Designing a Minibinder for a MerR Family Regulator

The target is a MerR family transcriptional regulator from Actinomycetes, possibly just one domain of it.

Target sequence: MYAISVAASMVSMEIQNLRVYERRGLLRPDRTEGGTRLYSADDVARLARIRDLLADGLNLAGVARVLDLEDEVDRLRARLDEAGDESGNESGDESGDESGDERRESA

The site centres on a target helix running from Ile15 to Arg24. Arg19, Arg23 and Arg24, with Arg31 and Arg37 on nearby strands, supply positive charge, while Glu14 and Glu22 are acidic. Ile4, Ile15, Leu18 and Val20 offer nonpolar surface.

Starting binder, 89 residues: SLKRLIRRLERILKALKKGLKLVKKGKPGLSLTKAEDEAAAAEIEDIEDETGIEDDDDEIIGPNDSKEEKLEKLIRSGKRLLKKMRRRQ

The binder meets the site with helix 2, the following loop and part of helix 3. Each candidate is made from the template, meaning the best design so far, and compared with it. All structures and outcomes here are model predictions, untested by experiment.

1. Problem: How do E48Y, D55E and I61K change affinity for the target? Solution: They are predicted to lower it. In the template, Glu48 pairs with target Arg19, the Asp55 backbone hydrogen-bonds to target Arg23, and Ile61 rests against target Glu14 and Gln16. The candidate cannot be placed reliably, so lost charge pairing and nonpolar contact are only possible causes. The template stays.

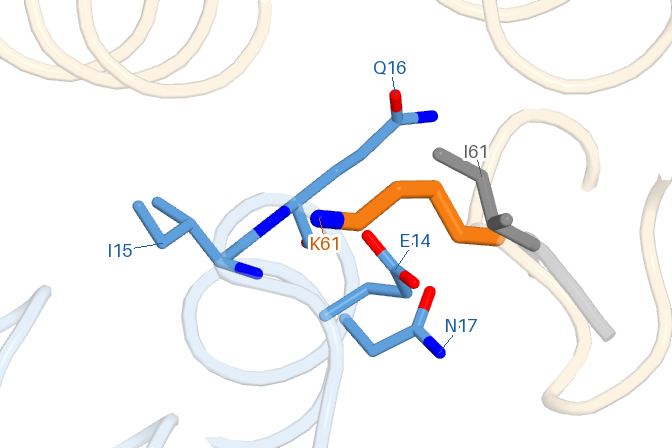
I61K overlaid on the template's pose near target Glu14, Gln16 and Asn17, with the old side chain gray, the new one orange and target residues blue. Throughout, dashed lines are the polar contacts of just the one model drawn; the description keeps to bonds found in a majority of the models.

2. Problem: Do A41I, E59D and I60V impair binding? Solution: Yes, modelled binding suffers, and they are dropped. Binder Ala41 in helix 2 ordinarily sits against target Ile15, while in the loop the Glu59 backbone bonds to target Gln16 and Ile60 covers target Asn17, Val20, Tyr21 and Leu60. Isoleucine may crowd position 41 and valine may underfill position 60, but no dependable structure confirms either.

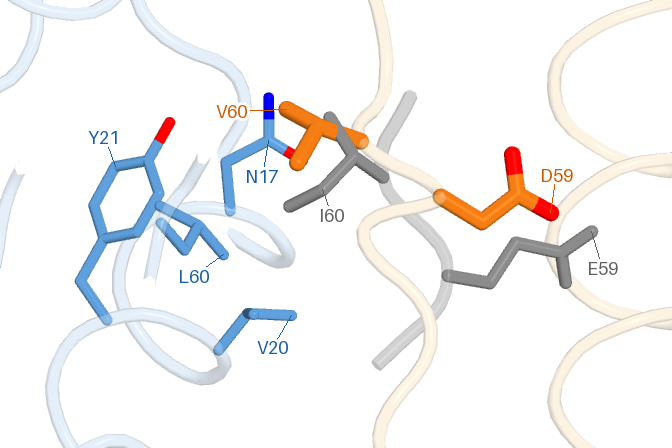
I60V and E59D with target Asn17, Val20, Tyr21 and Leu60.

3. Problem: Would the binder bind better or worse after E54S and D55Q? Solution: Neither; predicted binding is similar, so the template stays. Loop position 54 has no lasting target contact before or after. Binder Gln55 only grazes target Arg23, and the backbone hydrogen bonds from positions 55 and 57 to that arginine disappear. Those bonds seem to contribute little in this template.

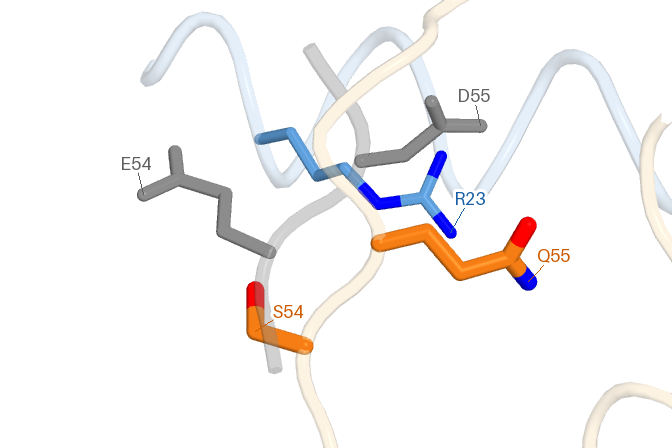
D55Q and E54S with target Arg23.

4. Problem: Is K73S bad news for binding? Solution: It is neither good nor bad in the prediction, and is not kept. Lys73 in binder helix 3 skims target Gln16, whereas serine hydrogen-bonds to it. Such a bond may gain little because it replaces bonds to water.

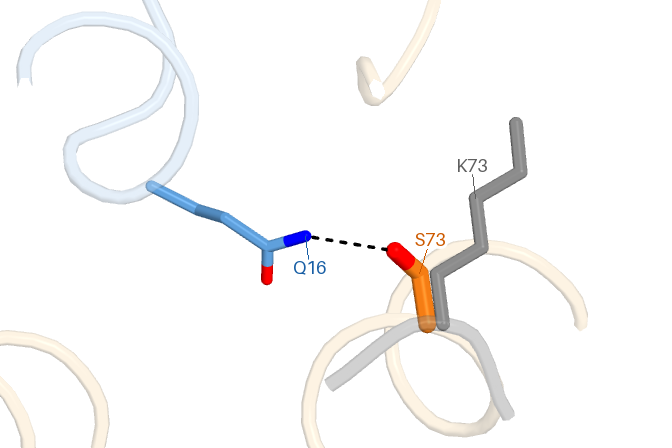
K73S with target Gln16.

5. Problem: What do E45R and D55L do to affinity? Solution: Computed affinity falls, and the template stands. Glu45 in binder helix 2 forms a salt bridge with target Arg19, and loop residue Asp55 bonds through its backbone to target Arg23. The new contacts are uncertain, but an arginine facing Arg19 plausibly turns attraction into repulsion. The leucine's share cannot be separated.

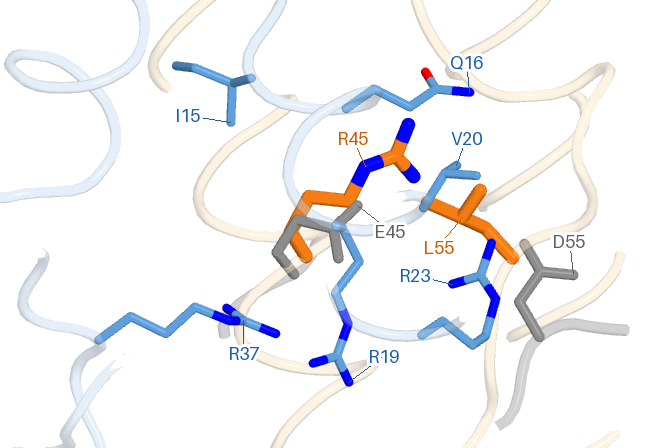
E45R and D55L overlaid on the template's pose near target Arg19, Arg23 and Arg37.

6. Problem: Do D49N and E54R weaken binding? Solution: Yes, weaker binding is expected, so neither is kept. Asp49 in binder helix 2 bridges target Arg31 and Arg37, while loop residue Glu54 has no regular partner. No trustworthy arrangement emerges for the candidate. Removing two acids and adding a base probably suits this arginine-rich surface poorly.

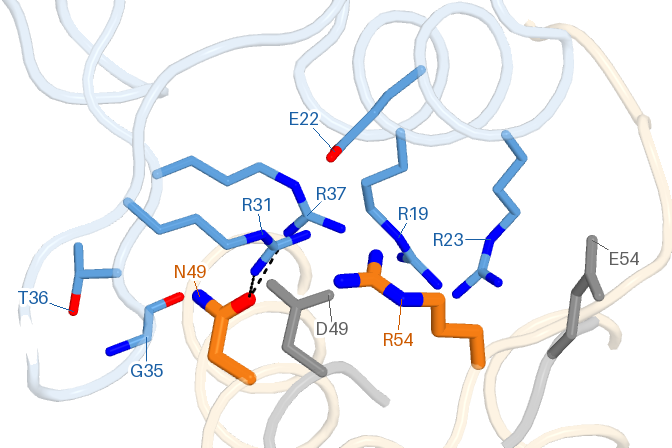
D49N and E54R with target Arg23, Arg31 and Arg37.

7. Problem: Is binding better or worse after E48G and K70E? Solution: Worse, according to the prediction, and the template stays. Both substitutions remove a salt-bridge partner: binder Glu48 for target Arg19, and Lys70 in helix 3 for target Glu14. Glycine may also loosen helix 2, and Glu70 may repel Glu14, though the modelled complex is too uncertain to tell.

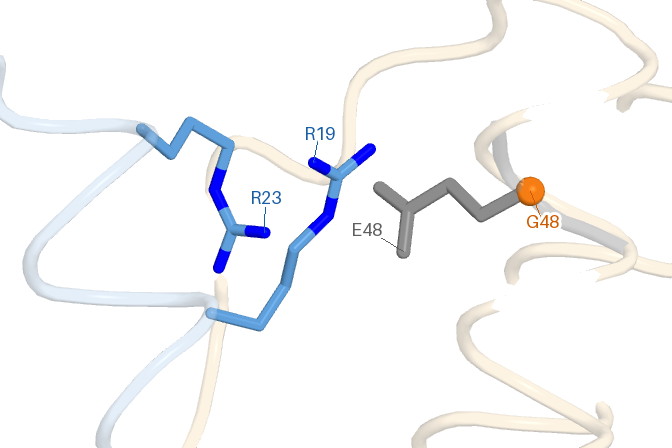
E48G overlaid on the template's pose near target Arg19 and Arg23.

8. Problem: Are E59L, I61S and K73Y bad news for the binder? Solution: Yes, predicted binding declines, and all are discarded. In the template, Glu59, Ile61 and, faintly, Lys73 all meet target Gln16. The candidate finds no convincing placement. Serine offers much less packing surface than isoleucine, which may matter, but either companion could also contribute.

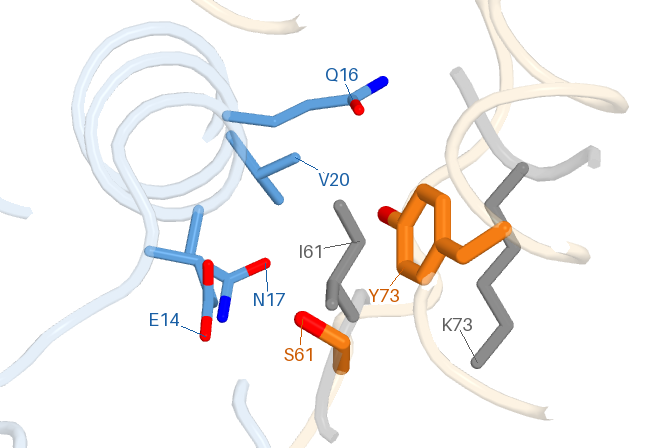
I61S and K73Y with target Glu14, Gln16, Asn17 and Val20.

9. Problem: How do D37R and D57S change affinity? Solution: They raise predicted affinity greatly, and this candidate becomes the template. In binder helix 2, Asp37 has no stable contact, but its arginine replacement forms a salt bridge with target Glu14. Loop residue Ser57 keeps the backbone bond to target Arg23. Elsewhere, binder Asp49 gains contact with target Thr36 and binder Glu54 pairs with target Arg37, although binder Glu38 comes close to the like-charged Glu14. Better charge matching at binder position 37 is a plausible cause, but neither substitution is tested alone.

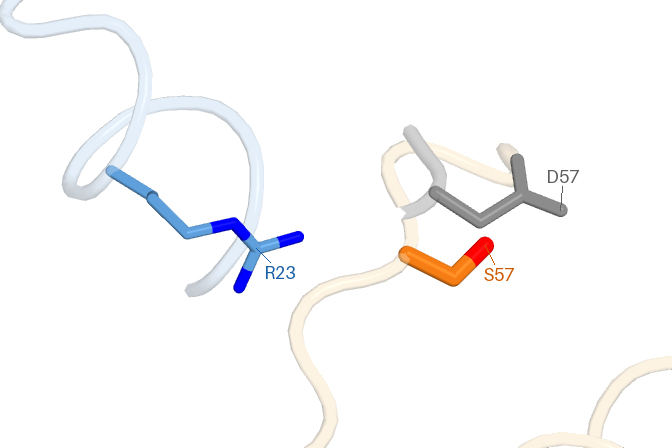
D57S with target Arg23.

10. Problem: Do I61T and S77N impair binding? Solution: Yes, severely in the model, so the template is retained. Binder Thr61 still touches target Glu14 and keeps the backbone bond to Asn17, but trades packing against Gln16 for a hydrogen bond. In helix 3, Ser77 hydrogen-bonds to target Arg19, whereas Asn77 merely brushes Gln16. Either loss could underlie the drop.

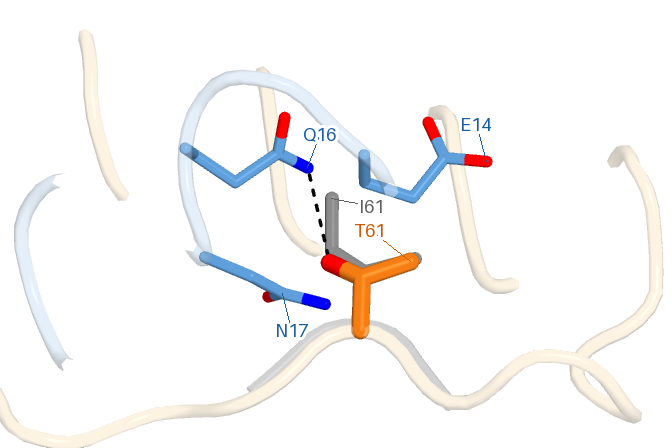
I61T with target Glu14, Gln16 and Asn17.

11. Problem: Would the binder do better or worse with E45K, E54R and K70L? Solution: Worse, by prediction, and none is carried forward. Template Glu45 pairs with target Arg19 and Arg37, and Glu54 with target Arg31 and Arg37. Lys45 finds target Glu22 but lies near target Arg37, while Arg54 approaches target Arg31. Leu70 gives up the bridge to target Glu14. Repulsion and lost pairings probably outweigh the new bridge.

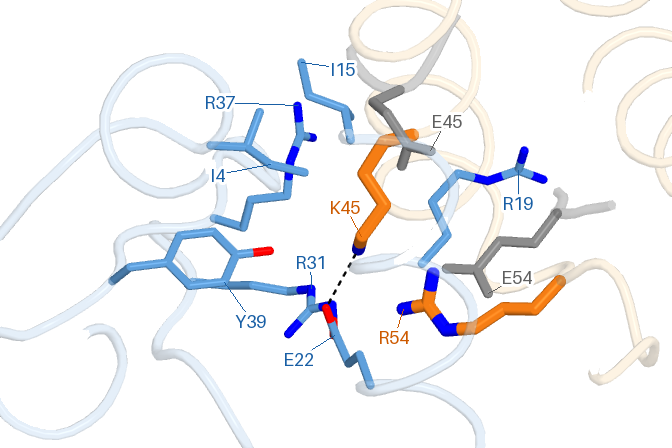
E45K and E54R with target Arg19, Glu22, Arg31 and Arg37.

12. Problem: Are E45W, E48D and K70H bad news for binding? Solution: No, they are good news for computed binding, and give the new template. Binder Trp45 exchanges glutamate's salt bridges for broader packing, across target Ile4, Ile15, Leu18, Arg19, Glu22 and Arg37. Asp48 pairs with target Arg23 as well as Arg19. Binder positions 70 and 37 lose their bridges to target Glu14, but Lys34 forms one, and Glu38 bonds to the backbone of target Ile15. The large indole ring may help by covering nonpolar surface, though the gain belongs to the whole set.

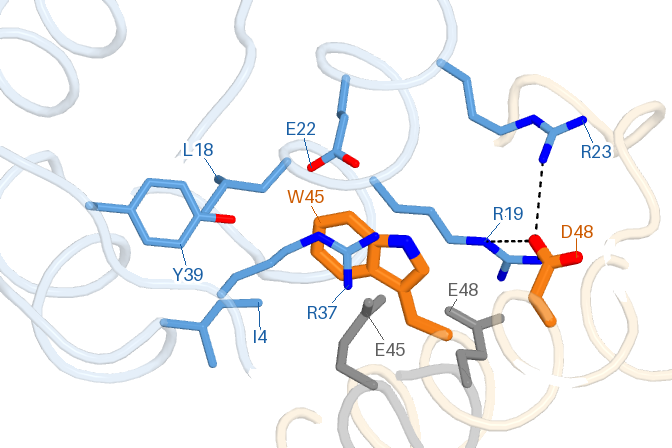
E45W and E48D with target Ile4, Leu18, Arg19, Glu22, Arg23 and Arg37.

13. Problem: How does affinity respond to I53W, D56W and I61N? Solution: It is expected to fall sharply, and the template stays. Binder loop residues Ile53 and Asp56 scarcely reach target Arg23, whereas Ile61 lies against target Glu14 and Gln16. With no reliable complex to inspect, a polar residue at 61 and two bulky rings in the loop both remain suspects.

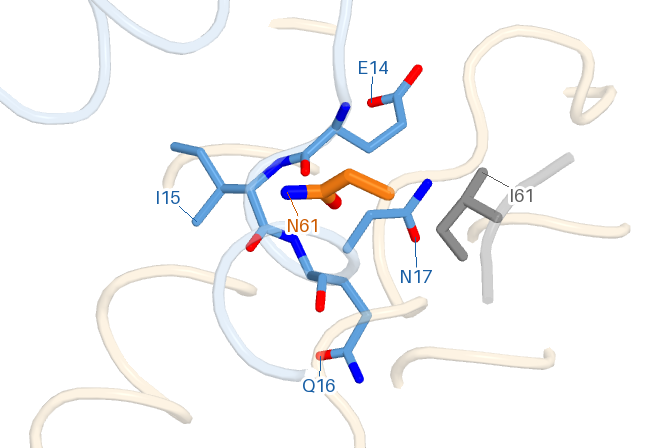
I61N overlaid on the template's pose near target Glu14, Gln16 and Asn17.

14. Problem: Does E38Q impair binding? Solution: No, predicted binding is about the same, and the template keeps Glu38. Glutamine at this helix 2 position preserves the contacts with target Glu14 and Ile15, removes the like-charge encounter with Glu14, and adds a bond to the backbone of target Met13. The contacts do not explain why no gain follows.

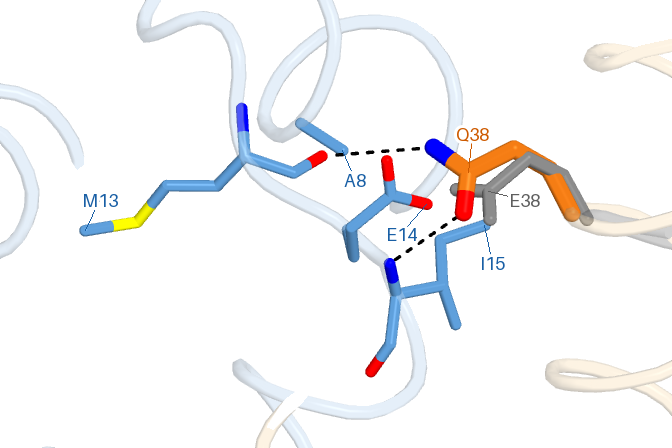
E38Q with target Met13, Glu14 and Ile15.

15. Problem: Would binding be better or worse after D55R, I61N and L74K? Solution: Much worse, as modelled, so all are dropped. Template Asp55 lightly touches target Arg23, while Ile61 and helix 3 residue Leu74 both press against target Gln16. The candidate's placement is unresolved. It may suffer from losing nonpolar cover around Gln16, from positive charge near Arg23, or both.

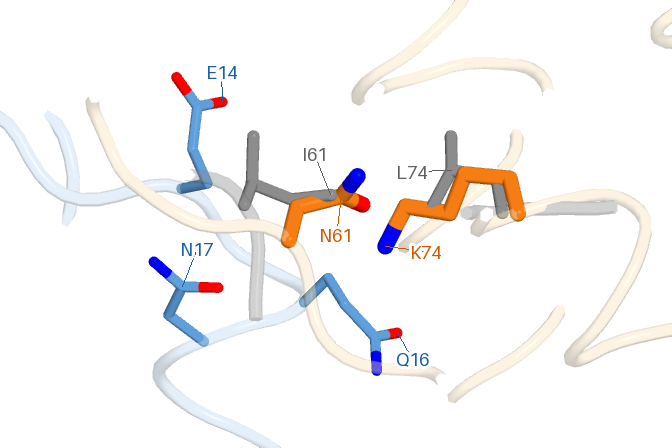
I61N and L74K overlaid on the template's pose near target Glu14, Gln16 and Asn17.

16. Problem: Are E38Q, D49N and I60V bad news for affinity? Solution: Yes, the predicted loss is large, and the template stands. Binder Asn49 makes hydrogen bonds to target Arg31 and Arg37 in place of salt bridges. Val60 still meets target Asn17 and Val20, but Gln38 hardly reaches Glu14 and Ile15. Binder Ala42 loses its contact with target Ile15, as do Glu59 and Leu74 with target Gln16. Since E38Q alone is neutral, D49N, I60V or the combination is the likely cause.

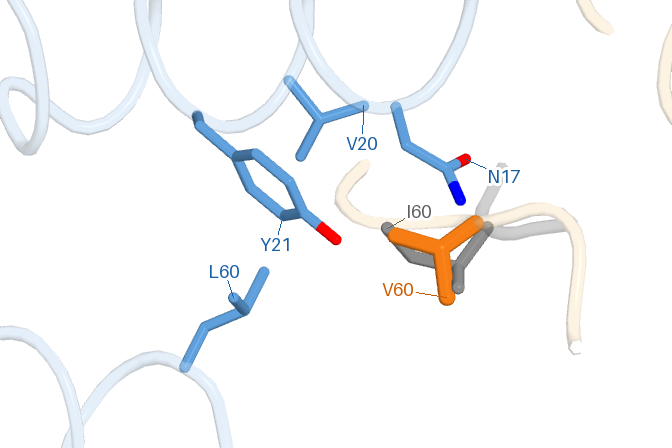
I60V with target Asn17, Val20, Tyr21 and Leu60.

17. Problem: How does D48E change affinity? Solution: It raises predicted affinity and is kept. Binder Glu48 retains the packing and salt bridge with target Arg19 but lacks aspartate's bridge to Arg23. Binder Glu54 and the Asp56 backbone now engage Arg23, and Lys34 settles against target Glu14, although Leu74 leaves target Gln16. Glutamate's extra reach may let the neighbouring residues fit better. This also suggests that candidate 12 improves despite E48D.

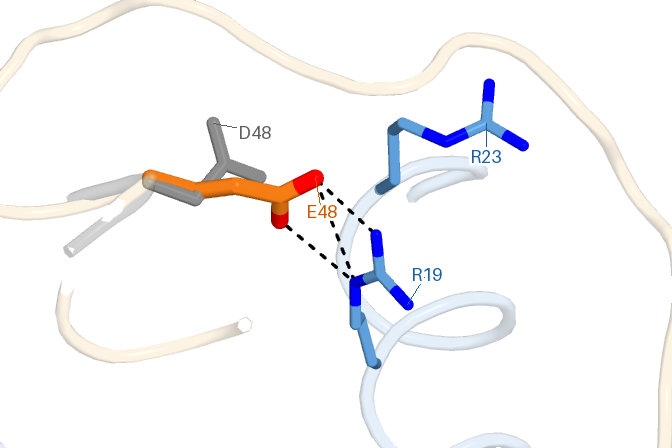
D48E with target Arg19 and Arg23.

Candidate 17 is the best design overall and is predicted to bind far better than the start. It carries D37R, E45W, D57S and K70H, with position 48 back at glutamate.

Final sequence: SLKRLIRRLERILKALKKGLKLVKKGKPGLSLTKAEREAAAAEIWDIEDETGIEDDSDEIIGPNDSKEEHLEKLIRSGKRLLKKMRRRQ

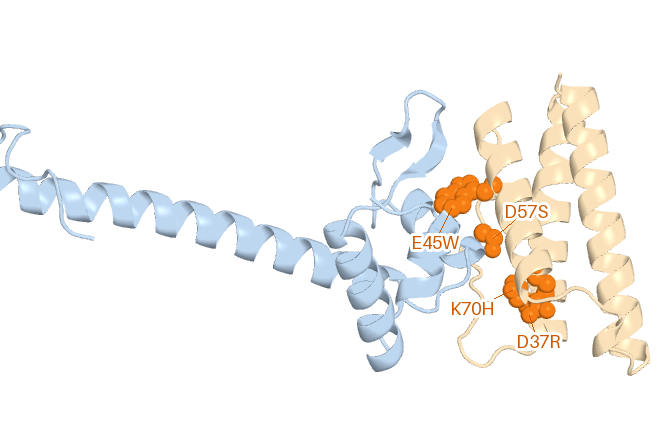
The final complex, with the target pale blue, the binder pale orange and side chains that differ from the start as orange spheres.

Along binder helix 2, the predictions favor a large aromatic residue flanked by matched charges. Trp45 covers the patch around target Ile4, Ile15 and Leu18, while the small Ala41 and Ala42 fit against Ile15. Position 48 prefers glutamate to aspartate opposite target Arg19, and Asp49 pairs with target Arg31 and Arg37. Basic residues at binder positions 34 and 37 appear to suit target Glu14, and position 38 accepts glutamate or glutamine.

In the binder loop, the predictions favor keeping Asp58 beside target Arg23 and Arg24, and isoleucines at 60 and 61 against target Glu14, Gln16, Asn17 and Val20. Helix 3 contributes a hydrogen bond from Ser77 to target Arg19.

The predictions disfavor positive charge at binder positions 45, 54 and 55, loss of the acid at 48 or 49, a smaller residue at 60 and a polar one at 61. Each of these cautions is inferred from candidates with several substitutions. An added hydrogen bond or salt bridge does not by itself ensure better predicted binding.